Interviewer: A tryptophan sits in a helix at this site, among lysines, acidic residues and small nonpolar ones. The target is a methylated-DNA-[protein]-cysteine S-methyltransferase DNA binding domain-containing protein from Cyanophyceae, and the binder is a nanobody.

The target sequence is: MAKSAAFARIKSQVLTLTYSIPVGRVSTYRSLGEHLDVMPRHVAYILTTLKEEEKADLPWYRVVSDNGAVSAPNPVKAKAQMELLAAEGVAIGPQKTILNFAAIFVAAPDLASGIPPQKRSHPAPELSD

The starting nanobody is: QVQLQESGGGLVQAGGSLRLSCAGSGRLFELTALAWFRQAPGKEREFVSSIRRKGNEPVYRDSVKGRFTIARDNAANAVYLQMNSLKPEDTAVYYCAALSIALAEAYWGQGTQVTVSS

Structure prediction before any mutation:
């Protein structure tokens, strides 16, 4: 019960933040997680488990790991993420890392999402999946 | 599955123009983005231009801005690259790509050769 309500709220906020990342820019699972007071792996879980209809036009590929690392769990999806980023003019090096990461990174507080930073005093969702 | 076929390549003098076409099979052109990449001998494949389904916001690599124009025709299931003011450094095999956000997949054509003589 609490898991369902809290998870649904966090998912909606992750999607809203992700939609606000501009073309050719990126953010990280950690930056989104810190903004929402959830673990970065919960953000990654939400973005990697979306249904096909939920992913239409959602720029999930603009959310990367720390320091611009592309670390999707499936090699096919990691390759697609890099190609989607490249098609927005993002240069990716041979180690699957964005070459100009500092120049294109947008921290979650700087996104035009309308979602304020969340307090860490609130309990995290009970599910870790 | 999506199949892509490029055409319109050839030999042209520096300063000339070419128009590349990419015809697709299947409906994947309706899902995400269409792009052109190119690869010169001995070099990595590099991004040239893209156009997304939503927003219709073309993206270009800096070295082709103002010279190349990408266009998408959804009814014809095709994407085009108009290349003007061609330079010898534009010589490469040009690849069409279809990129699916929803499927996390990329589909590639076989390429068309563009050769710009000085």
């Amino acid at each position: 019960m609490a898991k369902s309500a809290a998870f649904a709220r966090i998912k909606s906020q992750v999607l809203t933040l992700t939609y606000s990342i501009p073309v050719g820019r990126v953010s990280t699972y950690r930056s989104l997680g810190e903004h929402l007071d959830v673990m970065p792996r919960h953000v990654a879980y939400i973005l990697t488990t979306l249904k096909e209809e939920e992913k239409a036009d959602l720029p999930w590929y603009r959310v990367v790991s720390d320091n611009g690392a592309v670390s999707a769990p499936n090699p096919v999806k990691a390759k697609a993420q890099m190609e989607l980023l490249a098609a927005e003019g993002v240069a990716i090096g041979p180690q699957k890392t964005i070459l100009n990461f500092a120049a294109i990174f947008v921290a979650a507080p700087d996104l035009a999402s309308g979602i304020p930073p969340q307090k860490r005093s609130h309990p995290a969702p009970e599910l870790s999946d | 599955q999506v199949q892509l076929q490029e055409s319109g390549g050839g030999l042209v003098q520096a300063g000339g123009s070419l128009r590349l076409s990419c015809a697709g099979s299947g409906r994947l052109f309706e899902l995400t983005a269409l792009a052109w990449f190119r690869q010169a001998p001995g070099k990595e494949r590099e991004f040239v231009s893209s156009i997304r389904r939503k927003g219709n916001e073309p993206v270009y690599r800096d070295s082709v801005k103002g010279r190349f124009t990408i266009a998408r025709d959804n009814a014809a299931n095709a994407v085009y690259l108009q290349m003007n003011s061609l330079k010898p450094e534009d010589t490469a095999v040009y690849y069409c790509a279809a990129l699916s956000i929803a499927l996390a997949e990329a589909y590639w054509g076989q390429g068309t050769q563009v050769t710009v003589s000085s």

How do they meet?

Designer: Every structure and binding change here is a computer prediction, with no laboratory measurement behind it. Numbering runs sequentially along each chain, not by an antibody scheme. The binder's CDR3 loop makes backbone hydrogen bonds to target Trp60 and Lys55, while its CDR2 loop and framework meet the helix carrying target Ala87.

Interviewer: The first trial changes binder lysine 54 to histidine, in CDR2, where the lysine only grazes target Asp57. Should I expect that to leave binding intact, or change it?

Designer: Change it, for the worse, in the prediction. Histidine still grazes Asp57. Elsewhere, binder Phe37 gains contact with target Ala87, and binder Ala104 loses target Lys77. Giving up a positive charge near an aspartate may be the cost, and lysine stays.

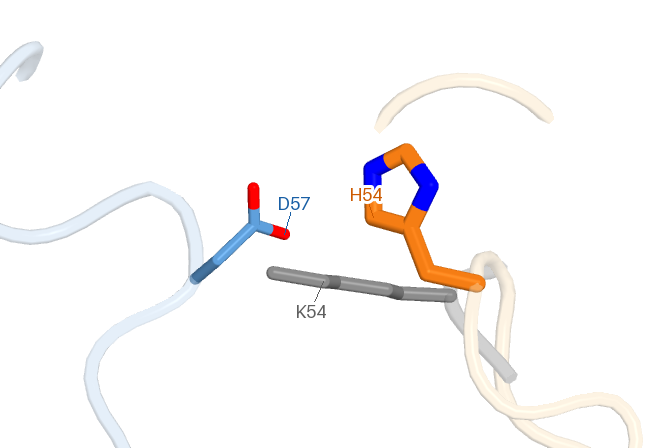
Lysine 54 to histidine beside target Asp57, with the old side chain gray, the new one orange and target residues blue. Only one of the repeated predictions is pictured each time, with dashes for its possible hydrogen bonds; the description keeps to bonds found in a majority of the models.

Interviewer: Binder Arg52, in CDR2, rests against target Val23. Is predicted binding impaired by arginine 52 to tyrosine?

Designer: Yes, impaired. The tyrosine lies against target Glu88 and hydrogen bonds to it, but that bond may not repay the cost of taking water away from both groups. The starting design remains the running best.

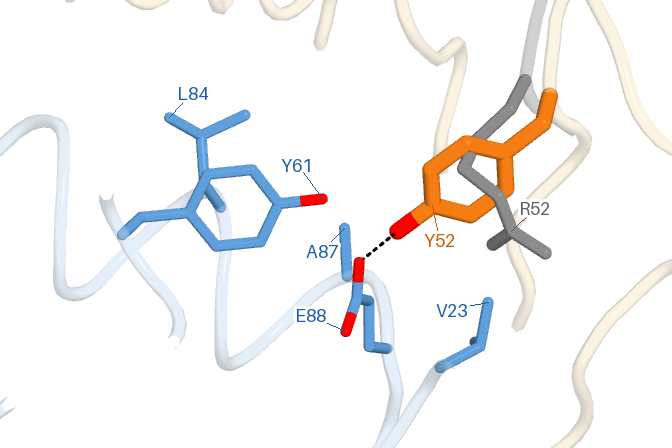
Arginine 52 to tyrosine, with target Val23, Ala87 and Glu88.

Interviewer: Binder Leu31, in CDR1, has no lasting contact with the target. Any predicted binding penalty from leucine 31 to valine?

Designer: None, and no bonus either. Valine also makes no consistent contact, which probably explains the indifference. Leucine stays.

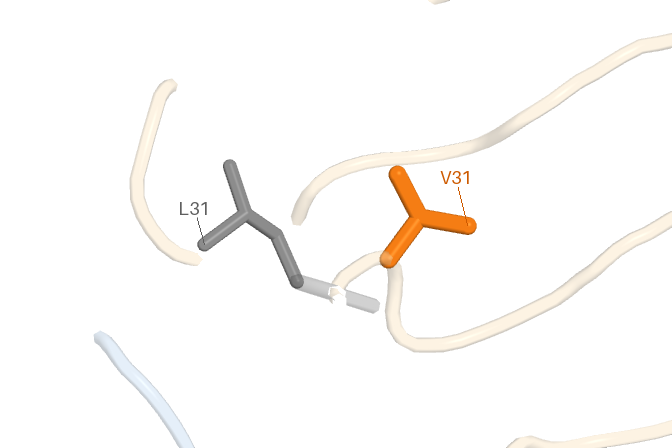
Leucine 31 to valine, with no target residue near enough to draw.

Interviewer: Back at binder Arg52, against target Val23, should arginine 52 to phenylalanine be considered a gain-of-binding mutation?

Designer: Yes, it is predicted to gain binding, and it becomes the running best. The ring settles against target Ala87 and Glu88. Since tyrosine differs only by a hydroxyl and fares worse, I infer that this spot suits a wholly nonpolar ring.

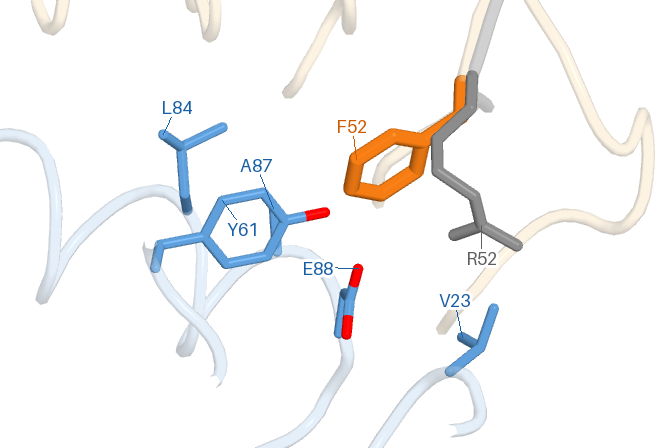
Arginine 52 to phenylalanine, with target Val23, Ala87 and Glu88.

Interviewer: This trial combines serine 50 to asparagine, in CDR2, with leucine 103 to tyrosine, in CDR3. The serine touches target Ala87 and hydrogen bonds to its backbone. The leucine touches target Glu52 and makes a backbone hydrogen bond to target Lys77. Does the pair push predicted affinity up or down?

Designer: Far down, and neither is kept. The binder can't be placed reliably, so I can't describe new contacts. Asparagine may crowd the serine's close fit, but this trial doesn't separate the two mutations.

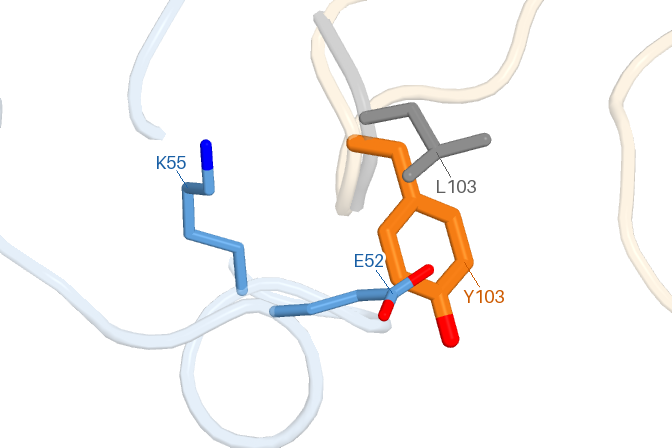
Leucine 103 to tyrosine, laid onto the earlier design's pose, with target Glu52 and Lys55.

Interviewer: Binder Glu105, in CDR3, just brushes target Ala80. Should I expect glutamate 105 to lysine to preserve binding, or change it?

Designer: Change it, for the better, by the prediction, so it joins the running best. Lysine also just brushes Ala80, so contacts don't explain the gain. The reversed charge might suit the glutamates on that target helix.

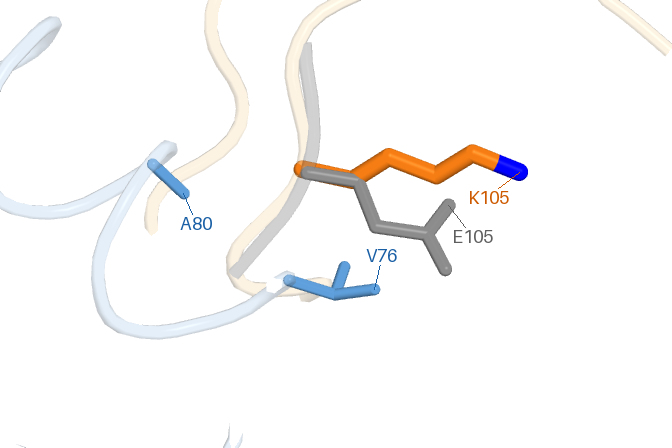
Glutamate 105 to lysine, with target Val76 and Ala80.

Interviewer: Binder Ala104, in CDR3, sits against target Trp60 and Lys77. Is modelled binding impaired by alanine 104 to tryptophan?

Designer: Yes, severely. Tryptophan keeps those partners and adds target Thr48 and Lys55, but touching more needn't mean fitting better. Its rigid bulk probably sits poorly between the lysines. Alanine stays.

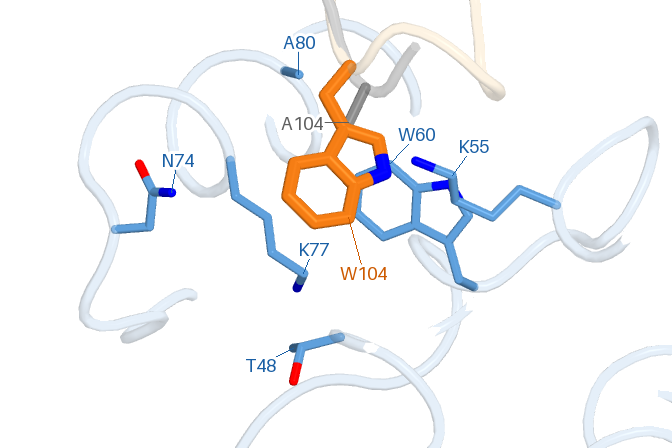
Alanine 104 to tryptophan, with target Thr48, Lys55, Trp60 and Lys77.

Interviewer: Binder Leu99, in CDR3, lies against target Glu83 and Leu84. Any binding penalty from leucine 99 to asparagine?

Designer: Yes, a large predicted penalty, and no dependable arrangement of the complex emerges. Leucine probably covers a greasy patch at target Leu84 that a polar amide can't match. The mutation is dropped.

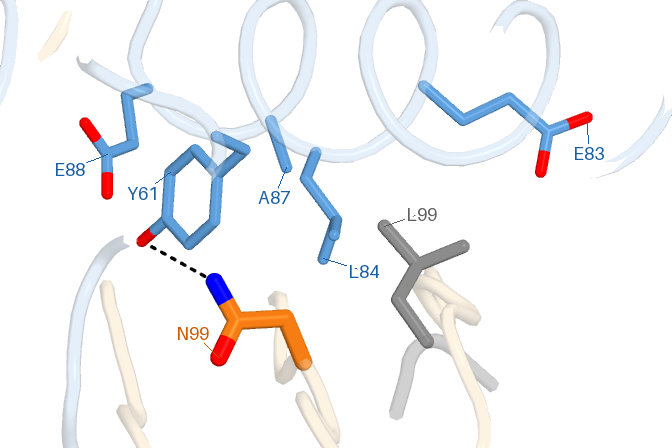
Leucine 99 to asparagine, with target Tyr61, Glu83 and Leu84.

Interviewer: Binder Thr32, in CDR1, has no regular partner on the target. Does threonine 32 to isoleucine count as a gain-of-binding mutation?

Designer: No, it is predicted to lose binding, so threonine stays. Isoleucine only skims target Leu84, perhaps adding nonpolar surface without burying enough of it.

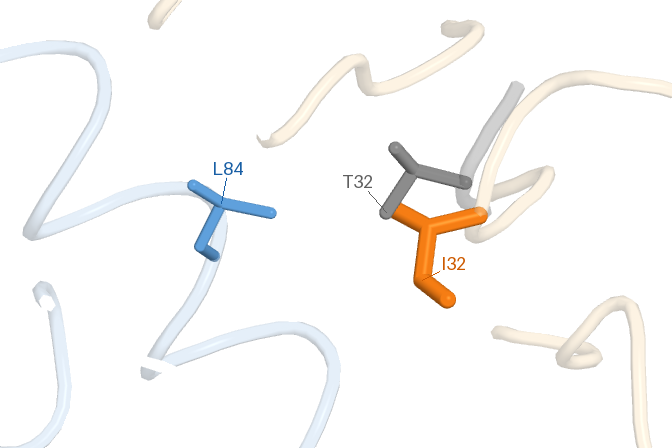
Threonine 32 to isoleucine, with target Leu84.

Interviewer: Binder Ile101, in CDR3, makes a backbone hydrogen bond to target Trp60 and nestles against target Tyr61 and Leu84. In your opinion, does isoleucine 101 to leucine push affinity up or down?

Designer: Down, as computed, so it isn't kept. Leucine retains those contacts, and both it and binder Ala102 now touch target Ala56. The contacts don't account for the loss, though isoleucine's branching may fit the spot better.

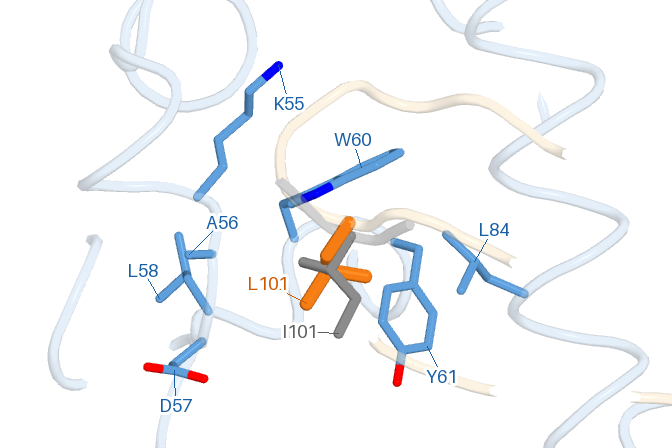
Isoleucine 101 to leucine, with target Ala56, Trp60, Tyr61 and Leu84.

Interviewer: Binder Thr32 still lacks a stable contact. Should I expect threonine 32 to asparagine to leave binding intact, or change it?

Designer: Change it, for the better, in the model, and it enters the running best. Asparagine hydrogen bonds to target Asp57. Its amide seems to reach a partner that threonine misses and isoleucine's side chain cannot bond to.

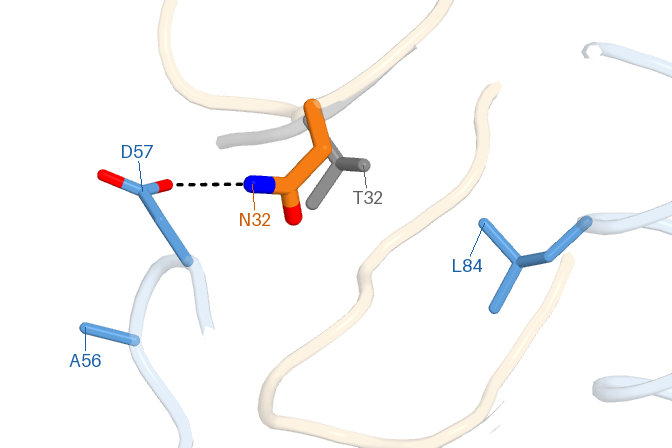
Threonine 32 to asparagine, with target Ala56, Asp57 and Leu84.

Interviewer: Binder Asn56, in CDR2, makes no persistent target contact. Is predicted binding impaired by asparagine 56 to glycine?

Designer: No, it's preserved. Glycine finds no partner either, so this side chain probably matters little, although binder Ile101 loses some packing against target Trp60. The running best is unchanged.

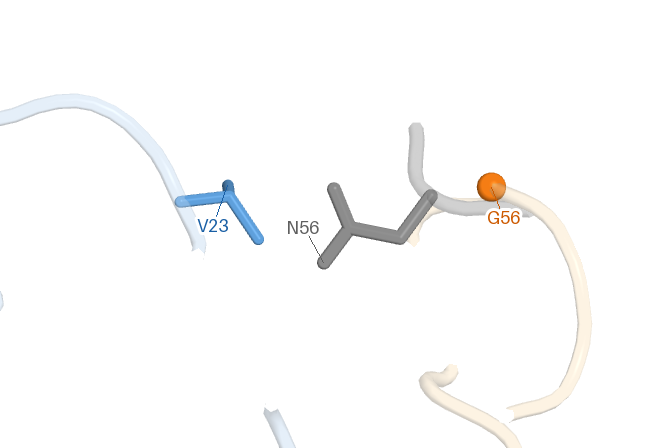
Asparagine 56 to glycine, with target Val23.

Interviewer: Returning to binder Leu99, against target Glu83 and Leu84, is there any binding penalty from leucine 99 to serine?

Designer: Yes, a heavy one is predicted, and the binder's placement becomes uncertain. Both polar replacements fare badly, which supports a need for nonpolar bulk here. Leucine stays.

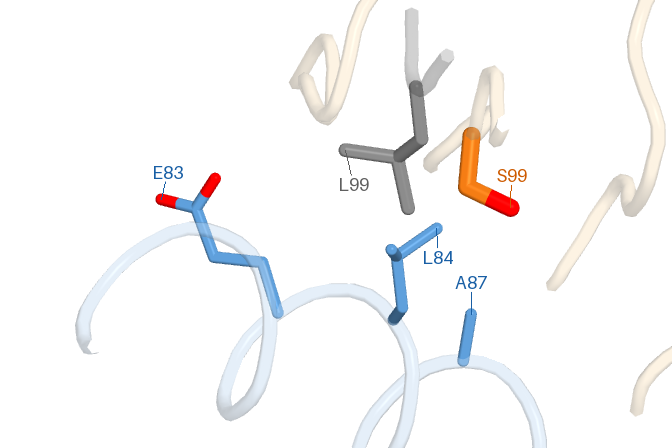
Leucine 99 to serine, with target Glu83, Leu84 and Ala87.

Interviewer: Binder Ser50 touches target Ala87 and bonds to its backbone. Should serine 50 to aspartate be considered a gain-of-binding mutation?

Designer: No, predicted binding falls sharply, with no trustworthy pose, and serine stays. Its hydroxyl probably donates a hydrogen bond to a backbone carbonyl. Aspartate can't, and it brings negative charge near target Glu88. Like asparagine earlier, it may also be too large.

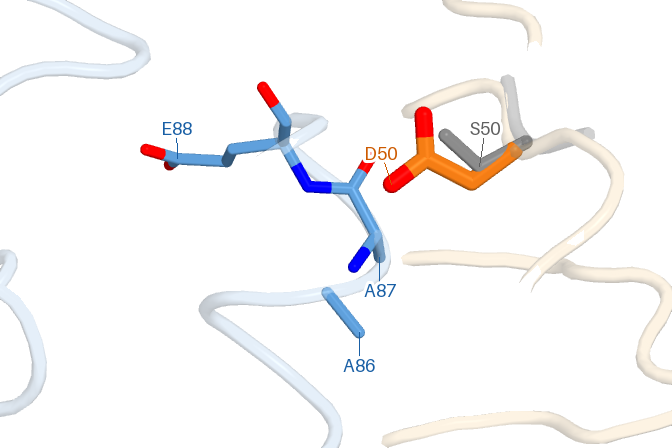
Serine 50 to aspartate, laid onto the earlier design's pose, with target Ala86, Ala87 and Glu88.

Interviewer: Binder Ile101 now touches target Trp60, Tyr61 and Leu84, keeping its backbone bond to Trp60. Does isoleucine 101 to tyrosine move expected affinity up or down?

Designer: Neither direction, it seems. Tyrosine keeps the backbone bond, touches target Asp57, Leu58, Pro59, Tyr61 and Leu84, and hydrogen bonds to Tyr61. Other contacts shift too: binder Ser50 and Phe52 lose their packing against target Ala87, while binder Phe37 gains it. Gains and losses may cancel, and isoleucine stays.

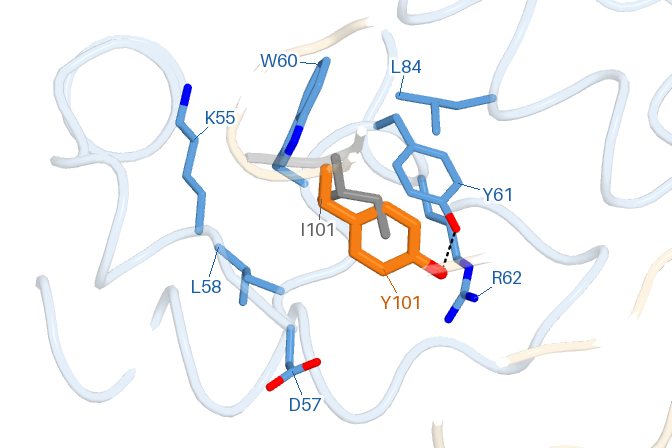
Isoleucine 101 to tyrosine, with target Asp57, Leu58, Trp60, Tyr61 and Leu84.

Interviewer: This trial pairs glutamate 57 to arginine with alanine 104 to glutamate. Binder Glu57, in CDR2, has no settled contact, while binder Ala104 meets target Trp60 and Lys77. Should I expect binding to hold, or change?

Designer: The prediction is a change for the better, and both join the running best. Binder Glu104 lies against target Trp60 and forms salt bridges with target Lys55 and Lys77, while binder Arg57 finds no partner. Binder Phe37 also picks up target Glu83. Matching the lysines' charge, which tryptophan couldn't do, is a plausible reason, but neither mutation is tested alone.

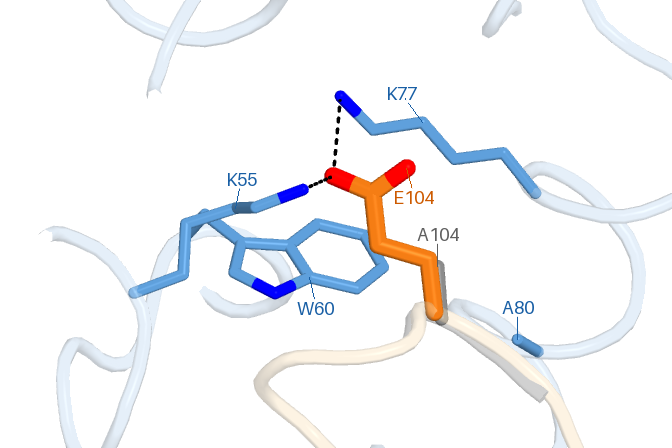
Alanine 104 to glutamate, with target Lys55, Trp60 and Lys77.

Interviewer: Binder Ile101 has its backbone bond to target Trp60 and rests on target Tyr61 and Leu84. Is computed binding impaired by isoleucine 101 to phenylalanine?

Designer: Yes, impaired, so isoleucine stays. The ring adds target Ala56, Asp57 and Leu58, but binder Asn32 loses its bond to Asp57, and binder Ala102 and Leu103 lose packing against target Lys55 and Glu52, respectively. A ring here probably displaces its neighbours, and phenylalanine lacks tyrosine's compensating hydrogen bond.

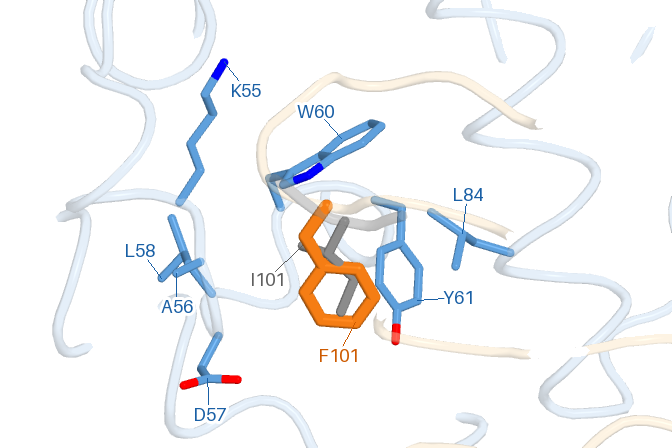
Isoleucine 101 to phenylalanine, with target Ala56, Asp57, Leu58, Tyr61 and Leu84.

Interviewer: Which design comes out best overall?

Designer: The one carrying threonine 32 to asparagine, arginine 52 to phenylalanine, glutamate 57 to arginine, alanine 104 to glutamate and glutamate 105 to lysine. Its predicted binding is far better than the starting design's, and its interface is modelled with confidence.

Its sequence is: QVQLQESGGGLVQAGGSLRLSCAGSGRLFELNALAWFRQAPGKEREFVSSIFRKGNRPVYRDSVKGRFTIARDNAANAVYLQMNSLKPEDTAVYYCAALSIALEKAYWGQGTQVTVSS

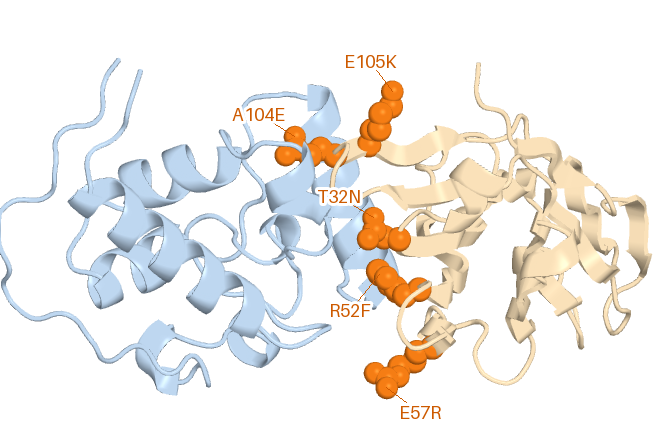
The whole final complex, with the target pale blue, the binder pale orange and the side chains that differ from the start as orange spheres.

Interviewer: So what does this target want from a binder?

Designer: Along the target helix from Glu83 to Glu88, the predictions favor a close, mostly nonpolar fit: leucine at binder position 99, phenylalanine at 52 and a small hydrogen-bonding serine at 50, flanked by framework Phe37, Phe47 and Trp108. Beside target Trp60 and Tyr61, they favor isoleucine at binder 101, with tyrosine tolerated.

Around that core they favor polar partners, with binder Asn32 bonding to target Asp57 and binder Lys54 forming a salt bridge to it in the final model. Lysine is preferred to glutamate at binder 105. Binder Glu104 between target Lys55 and Lys77 is also favored, at least alongside binder Arg57.

In the binder, they argue against polar residues at 99, aspartate at 50, tryptophan at 104, tyrosine at 52, histidine at 54, isoleucine at 32, and leucine or phenylalanine at 101. Several of those add contacts, so shape and chemistry appear to matter more than how much a side chain touches.